# Designing a minibinder against a Limosilactobacillus N-acetyltransferase

The target was an N-acetyltransferase from Limosilactobacillus.

Target sequence: MINYRRLTKTDLPQVIAFYKDACDHQQFDQYSPDWTWGVYPSEQSLEESLNDLFIGAFDDDGTLLGAGILTKGEDPDYPSEAWKIPATDDQIAILHLLAVGPAARGKGVASGLLAQLKQVAKEAGAIVIHLDVIDGNPPADTLYQKNGYQLAKRVVIDYEDVGRQEANLYELKL

Starting binder sequence: MIEELMKDVEDFKFSAEEFERIAEEALRRYIEDGGEGEAAYEYIKEVGMSDEELDVVLEYAGRLYKEYLRELEQ

Co-folded model of the target and the binder:
Amino acid sequence: MINYRRLTKTDLPQVIAFYKDACDHQQFDQYSPDWTWGVYPSEQSLEESLNDLFIGAFDDDGTLLGAGILTKGEDPDYPSEAWKIPATDDQIAILHLLAVGPAARGKGVASGLLAQLKQVAKEAGAIVIHLDVIDGNPPADTLYQKNGYQLAKRVVIDYEDVGRQEANLYELKL
Amino acid sequence: MIEELMKDVEDFKFSAEEFERIAEEALRRYIEDGGEGEAAYEYIKEVGMSDEELDVVLEYAGRLYKEYLRELEQ
């Protein structure tokens, strides 16, 4: 049984350990670009993300299997003309830091998290979810497309931690 | 390798060898498509997979892609 719920301060030690391990042992199934622990994400950034819609997947033993963060409002680094679904800033949710750990493999947790995040974004009043996938991540591209996301545009984004990268911008109508 | 991703799951409709072939074909299409992913996705959709089966395929395809990149650097 996989239980999806909003993360709280009590979960923070486990959340920090989870993302640190993901950064130390990055794999395609973590759906991460080259994250830099201590820069993005960091202990501080993860704690601050508890103020956003930070959703975790847990097994019956209370082990964190995966997580993702929804924030409200458009990312200024995403070119506004890229998107095919019209939306105002308050109608946009952005998905960040989707990660699935090794204990979750083969259990459908990535798709389950995306289904839960879709529902949470809809309940929060968003009409679209935006995200980016840095080029060269086939598992992430395929996962999002399988879960209803559509490629809006390939663009170049200047990331603070990794510099200029090509990225696929995806959108999901809610 | 792929068997590790399949342990503790009894309902997979594909053997380990079948999952490997599916992952290899999806990756081949991804590379031919220039990294946009549409051809790989259409193939996976035609095969028909549960979310659990998709996790296995995507994990293995990701490992194959890392190996492909290393071979290009040699």

Every structure and binding outcome described here came from computation, and none from experiment.

## Helix 2 and the target's Pro138

In round 1, Ala26Tyr, in the binder's helix 2, appeared highly beneficial to predicted binding. The starting design could not be placed reliably on the target, but the variant could. Tyr26 lay against the target's Pro138 and Thr142, hydrogen bonding to Thr142 and to the proline's backbone. A ring suited to proline, tipped with a hydroxyl, probably supplied an anchor that alanine's methyl group could not. This variant became the parent sequence, the best design so far and the base for further changes.

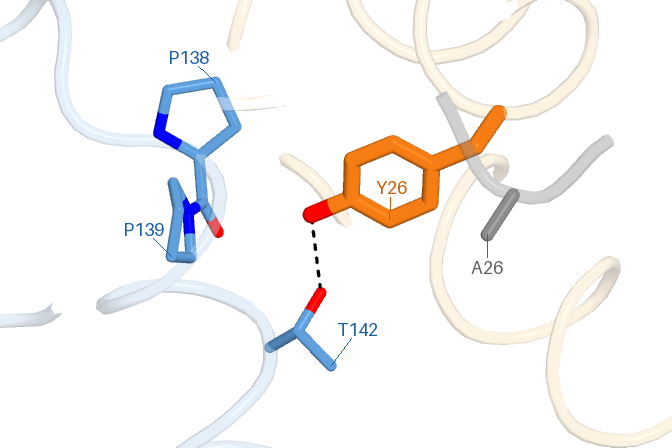
Ala26Tyr, with the old side chain in gray, the new one in orange, and the target's Pro138, Pro139 and Thr142 in blue. Each close-up shows one of several predicted models, with close polar atoms joined by dashes; only those that persist from model to model count as bonds in the text.

## Helix 4 and the binder's loops

With Glu52Leu in round 2, the binder's predicted affinity stayed about where it was. Either side chain at this helix 4 position rested on the target's Gly106, although the binder's Asp55 lost its hydrogen bond to that glycine's backbone. A glycine in a loop presumably offered little nonpolar surface for leucine to exploit. Glu52 was kept.

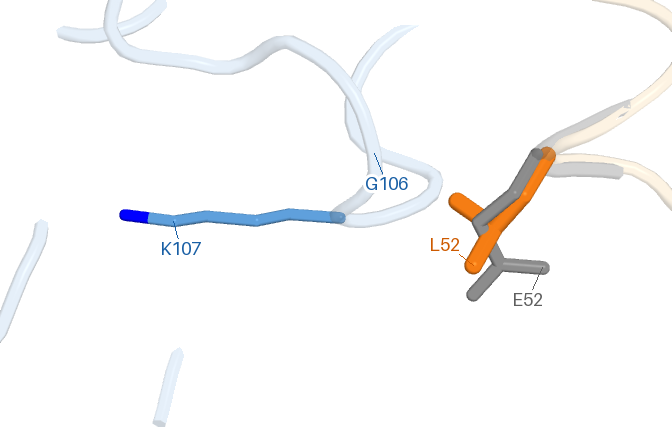
Glu52Leu beside the target's Gly106 and Lys107.

In round 3, Gly34Ser, Gly35Glu and Leu54Phe, placed together in the parent sequence, shifted modelled binding sharply for the worse. The loop glycines had made backbone hydrogen bonds to the target's Arg154, and Gly35 also to Asn168. Ser34 made no lasting contact, while Glu35 traded the backbone bonds for packing and a salt bridge with Arg154. In helix 4, Phe54 spread over the target's Thr142, Leu143 and Lys146, where leucine had only grazed Lys146. The loop may have needed glycine's flexibility, but this round could not separate the changes, and all were dropped.

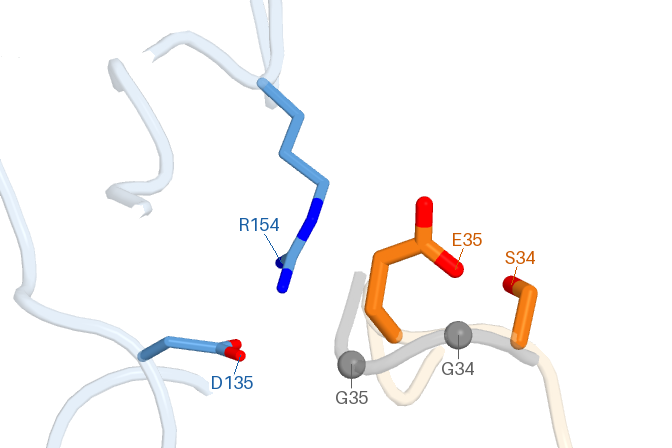
Gly34Ser and Gly35Glu with the target's Asp135 and Arg154.

Once Val9Gln was made in round 4, the predicted interaction was undermined. Neither residue at this loop position touched the target consistently. Elsewhere, the binder's Lys66 lost a salt bridge to the target's Asp34, but nothing at the changed site explained the result. The parent sequence stood.

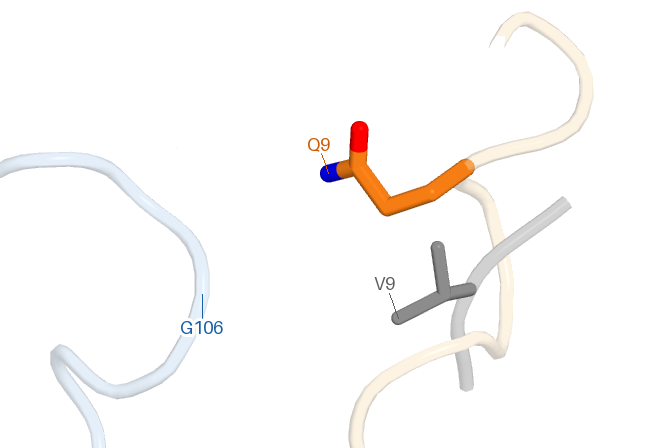
Val9Gln and the target's Gly106.

## The binder's tyrosines and helix 1

Tyr65Phe, in round 5, greatly weakened predicted binding and was discarded. Both rings sat against the target's Gly136 and Pro138 from helix 4, so direct contacts did not reveal why the hydroxyl mattered. The binder's Arg63 came close to the target's Arg105, though it was unclear whether repulsion between them contributed.

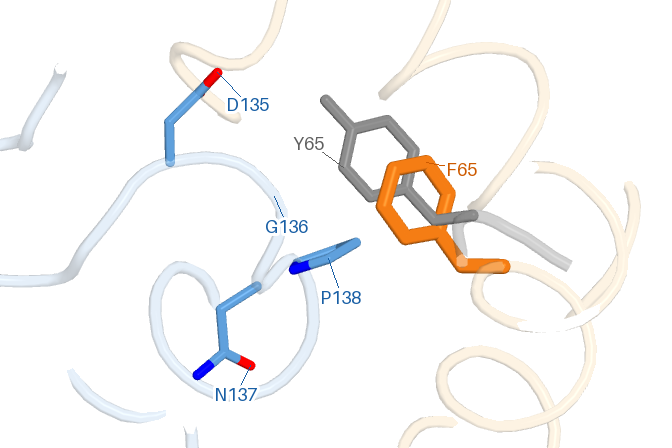
Tyr65Phe alongside the target's Asp135, Gly136, Asn137 and Pro138.

For the round 6 variant, carrying Tyr26Val, Tyr30Phe and Leu54Thr, computed affinity was far lower than for the parent sequence. No dependable binding arrangement remained. Valine removed the ring and hydroxyl at position 26, and threonine shortened the side chain near the target's Lys146. Tyr30, also in helix 2, had lain against the target's Pro138 and Asp141, with a hydrogen bond to Asp141 that a phenylalanine ring could not make. Stripping helix 2 of these groups was a plausible cause, although no change was isolated. None was kept.

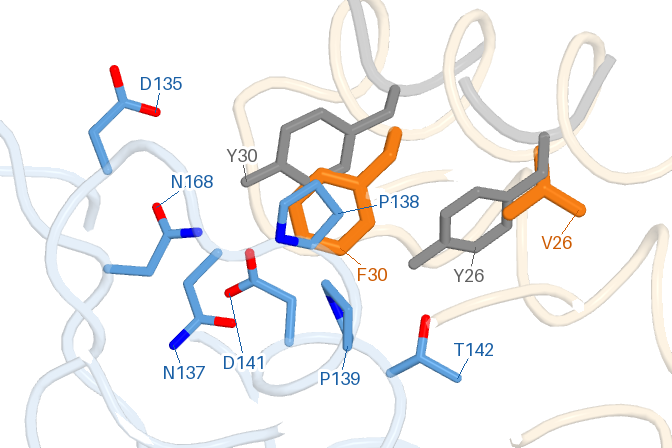
Tyr26Val and Tyr30Phe, overlaid on the parent sequence's pose, near the target's Pro138, Asp141 and Thr142.

In round 7, Leu5Phe appeared inconsequential for predicted binding. Neither side chain held a steady contact with the target from helix 1, so the larger ring apparently had nothing to gain. Leu5 stayed.

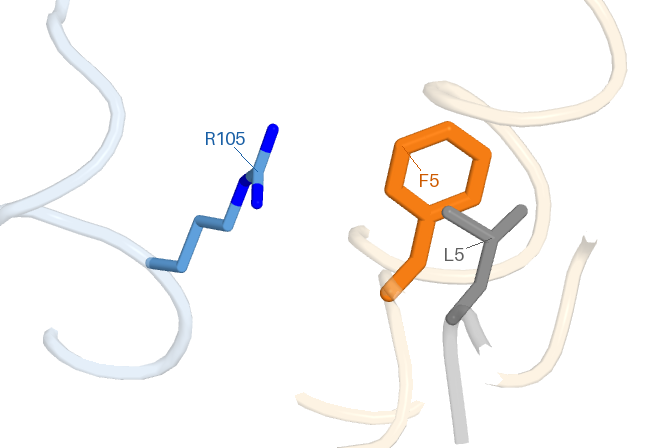
Leu5Phe and the target's Arg105.

With Tyr41Phe in round 8, modelled affinity was essentially unchanged. Both rings reached from helix 3 to the target's Thr142, Gln145 and Lys146, which suggested that the ring did the work here. The same loss of a hydroxyl had been costly at position 65, so each tyrosine had to be judged in its own setting. Tyr41 was retained.

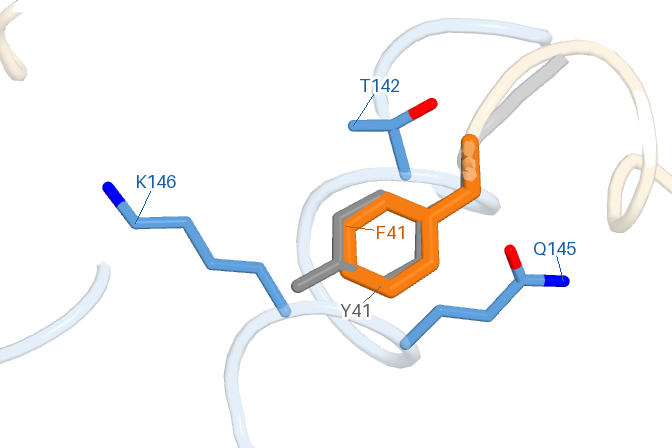
Tyr41Phe with the target's Thr142, Gln145 and Lys146.

## The loop facing the target's Leu151 and Arg154

In round 9, Glu36Lys shifted predicted binding favorably and joined the parent sequence. This loop residue kept its backbone hydrogen bond to the target's Gln145 and its packing on Leu151, but no longer leaned on Arg154. Charge alone would have favored glutamate beside an arginine, and no new contact accounted for the gain. Possibly the loop sat more comfortably with this side chain clear of Arg154.

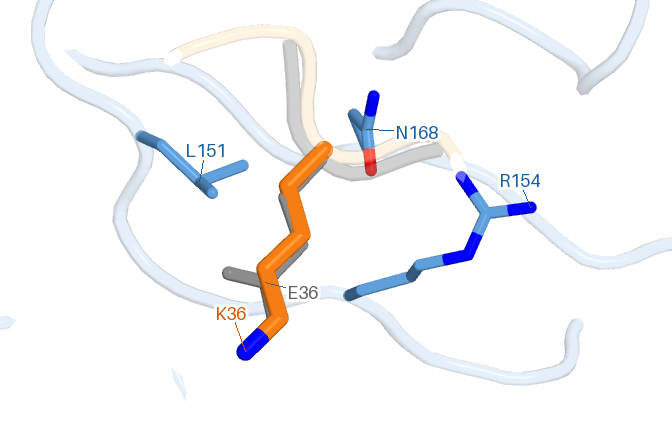
Glu36Lys near the target's Leu151, Arg154 and Asn168.

Once Leu5Tyr, Gly35Gln and Leu58Thr were made in round 10, the computed interaction was severely undermined. Tyr5 lost leucine's faint contact with the target's Arg105. Gln35 only brushed the target's Leu151 and Arg154, giving up glycine's backbone bonds, and neighboring Gly34 lost its bond too. Thr58, in helix 4, kept leucine's contacts with the target's Pro139 and Thr142 and added Pro138, while the binder's Tyr26 lost its bond to Pro138. New hydrogen bonds from the binder's Tyr30 and Lys36 did not compensate, and the set was dropped. Replacing Gly35 was again a suspect, though again not tested alone.

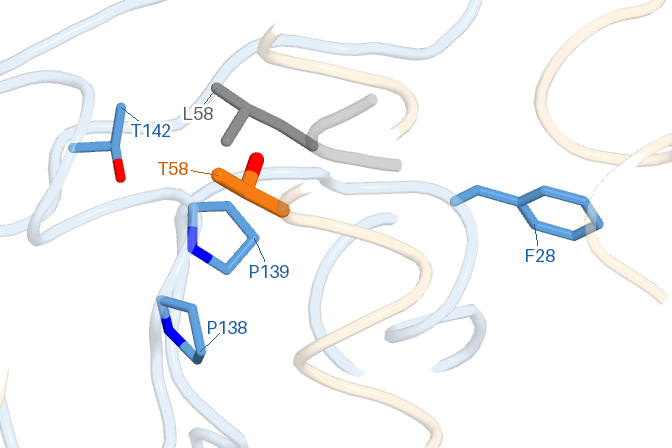
Leu58Thr among the target's Phe28, Pro138, Pro139 and Thr142.

## Along the face of helix 4

Lys66Arg, in round 11, had no appreciable effect on predicted binding. Lysine had skimmed the target's Gln26, and arginine skimmed Ser32 instead. Exchanging long, positive side chains at such a marginal contact probably altered little, and Lys66 remained.

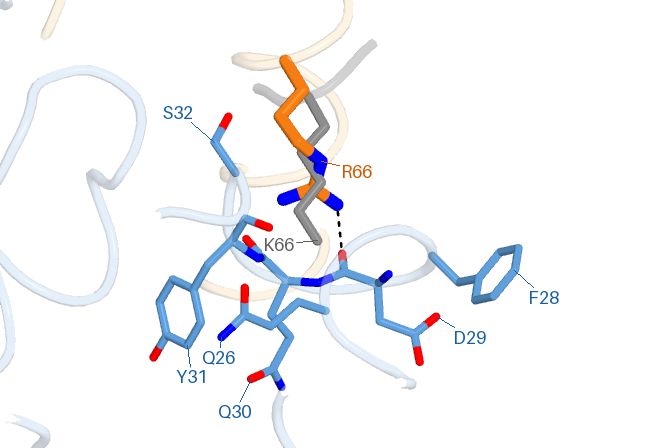
Lys66Arg with the target's Gln26 and the stretch from Phe28 to Ser32.

The round 12 variant, with Leu54Ser, Leu58Lys and Glu59Thr, had far lower predicted affinity than the parent sequence. It could no longer be positioned with confidence and was set aside. Leu54 had rested on the target's Lys146, Leu58 had covered Pro139 and Thr142, and Glu59 had lightly touched Phe28 and Arg105. Replacing the leucines with a small polar residue and a charged one likely spoiled the helix's nonpolar face, although each change's share was unknown.

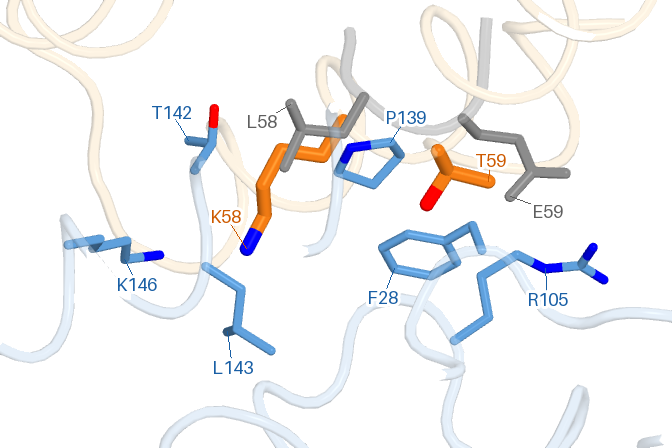
Leu58Lys and Glu59Thr with the target's Phe28, Arg105, Pro139 and Thr142.

In round 13, Leu54Phe alone appeared strongly detrimental to modelled binding. The ring added the target's Thr142 and Leu143 to leucine's contact with Lys146, and other binder residues gained contacts along the target's Gly106 to Gly108. However, the binder's Gly34 lost its backbone bond to the target's Arg154. The bulkier side chain may have shifted the whole binder, giving more contacts but a poorer fit. Leu54 was kept, and the result meant that round 3 could not be blamed simply on its loop changes.

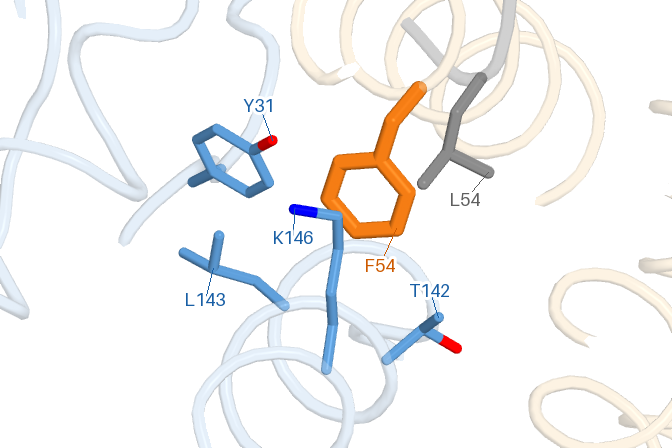
Leu54Phe beside the target's Tyr31, Thr142, Leu143 and Lys146.

## Helix 2 and the loop that follows it

With Lys36Phe in round 14, predicted affinity fell steeply. Phenylalanine still touched the target's Leu151, but it also pressed on Arg154, and its backbone bonded to Asn168 in place of Gln145. Both glutamate and phenylalanine had now packed against Arg154 and fared worse than lysine. Crowding the arginine that the binder's glycines bonded to was therefore a possible explanation. Lys36 stayed.

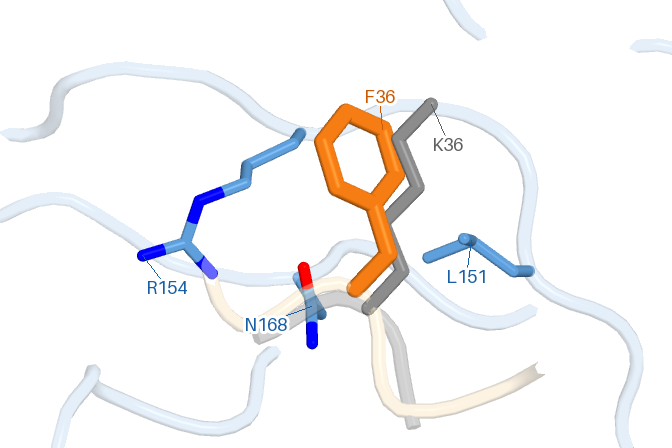
Lys36Phe with the target's Leu151, Arg154 and Asn168.

Tyr30Trp, placed in the parent sequence in round 15, shifted computed binding very unfavorably. Tryptophan kept a hydrogen bond to the target's Asp141 and contact with Pro138, but packed on Gly136 instead of Asp141. The binder's Glu38 left the target's Leu151, its Arg63 approached the target's Arg105, and its Asp55 gained contacts with the target's Gly106 and Gly108. Such scattered effects suggested that the larger ring altered how the binder was seated. Tyr30 was retained.

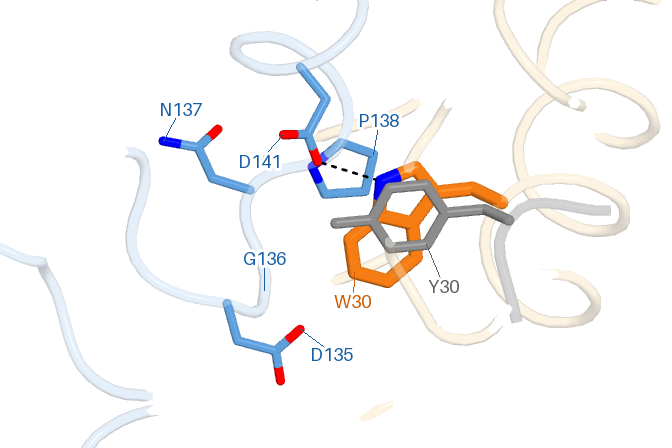
Tyr30Trp near the target's Gly136, Pro138 and Asp141.

## Around the target's Arg105 and Gln26

Once Val9Gln, Glu52His and Val57Phe were made in round 16, the predicted interaction was strengthened, and all three entered the parent sequence. Where glutamate had scarcely reached the target's Gly106, His52 packed against it and hydrogen bonded to its backbone. Gln9 newly grazed the target's Arg105 and Gly106, while position 57 in helix 4 made no stable contact before or after. The binder's Tyr30 moved its hydrogen bonding from the target's Asp141 to the backbone of Gly136 and Asn137, and the binder's Lys36 exchanged a backbone bond to Gln145 for one to Asn168.

His52 was an attractive explanation, since histidine could offer a hydrogen bond that leucine could not, and Val9Gln alone had been unfavorable. It was never tested alone, however, so the credit belonged to the combination.

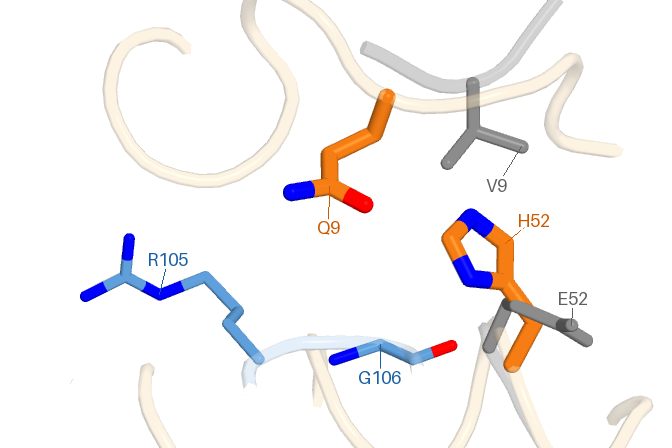
Glu52His and Val9Gln with the target's Arg105 and Gly106.

In round 17, Gln9His, Tyr26Phe and Lys66Arg together weakened predicted binding and were not carried forward. His9 only brushed the target's Arg105, while Arg66 kept lysine's bond to the backbone of the target's Gln26 and added bonding and packing with Gln27. Phe26 stayed on the target's Pro138 but lost the hydrogen bonds to Pro138 and Thr142. The binder's Tyr30 also returned to Asp141, and its Lys36 lost a backbone bond to the target's Tyr170. The missing hydroxyl at position 26 was the likeliest cause, though it was not isolated.

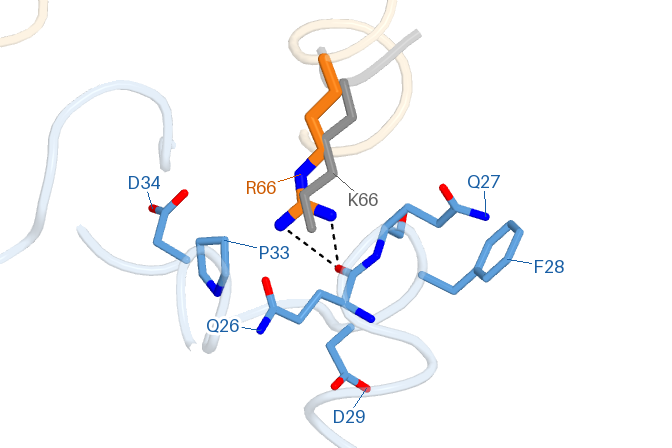
Lys66Arg near the target's Gln26, Gln27 and Asp34.

For the Glu59Arg variant in round 18, expected affinity was similar to that of the parent sequence. Both helix 4 side chains lay against the target's Gln30 and Arg105. Arginine replaced the salt bridge to Arg105 with a meeting of like charges, but gained a hydrogen bond to Gln30. Among other shifts, the binder's Arg63 reached the target's Gln27, and its Asp55 let go of the target's Gly106. Gains and losses may have cancelled, and Glu59 was kept.

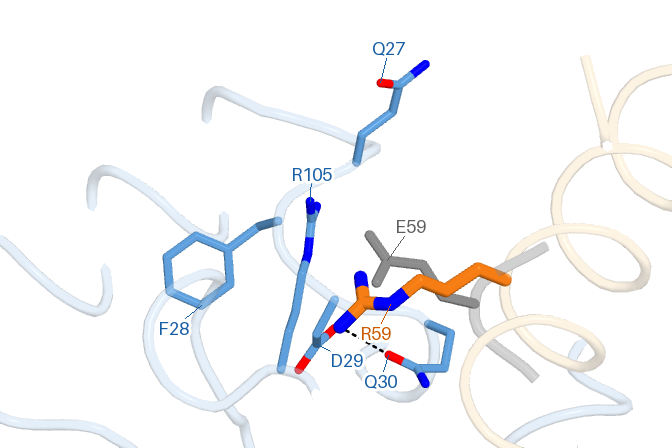
Glu59Arg with the target's Gln27, Gln30 and Arg105.

## The interface as a whole

The best design overall came from round 16. It carried Val9Gln, Ala26Tyr, Glu36Lys, Glu52His and Val57Phe, had a confidently modelled interface, and was predicted to bind far better than the starting design.

Final binder sequence: MIEELMKDQEDFKFSAEEFERIAEEYLRRYIEDGGKGEAAYEYIKEVGMSDHELDVFLEYAGRLYKEYLRELEQ

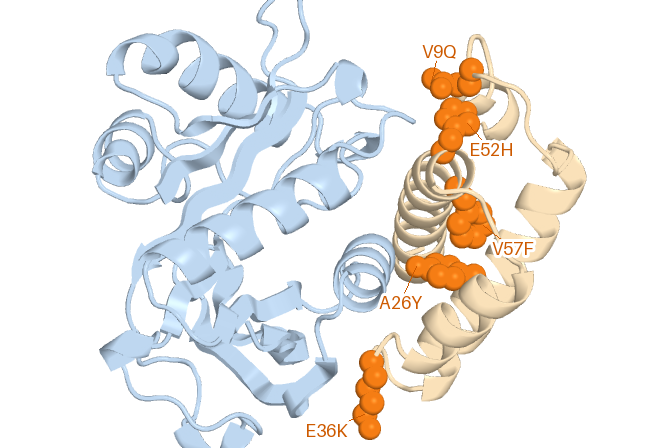
The final complex, with the target in pale blue, the binder in pale orange, and side chains that differ from the start as orange spheres.

The predictions favored tyrosines at binder positions 26, 30 and 65, gathered around the target's Pro138, with Tyr26 and Tyr30 also hydrogen bonding to the target's backbone. They favored leucine at position 54, against the target's Lys146, and probably at 58, against Tyr31, Pro139 and Thr142. At position 41, tyrosine and phenylalanine served about equally. In the binder's loop, lysine was the best residue tried at 36, and glycines at 34 and 35 allowed backbone bonds to the target's Arg154 and Asn168, although the evidence for the glycines came only from combined changes.

Polar residues on helix 4 completed the modelled interface. The binder's Asp51 paired with the target's Lys146, His52 bonded to the backbone of Gly106, and Asp55 bonded to Gln30 and the backbone from Gly106 to Gly108. Binder positions 5, 59 and 66 tolerated the single changes tried. The predictions argued against larger rings at 30, phenylalanine at 36 or 54, and removal of the hydroxyl at 65. Less directly, they also argued against removing the hydroxyl at 26 or putting polar residues in place of Leu54 and Leu58.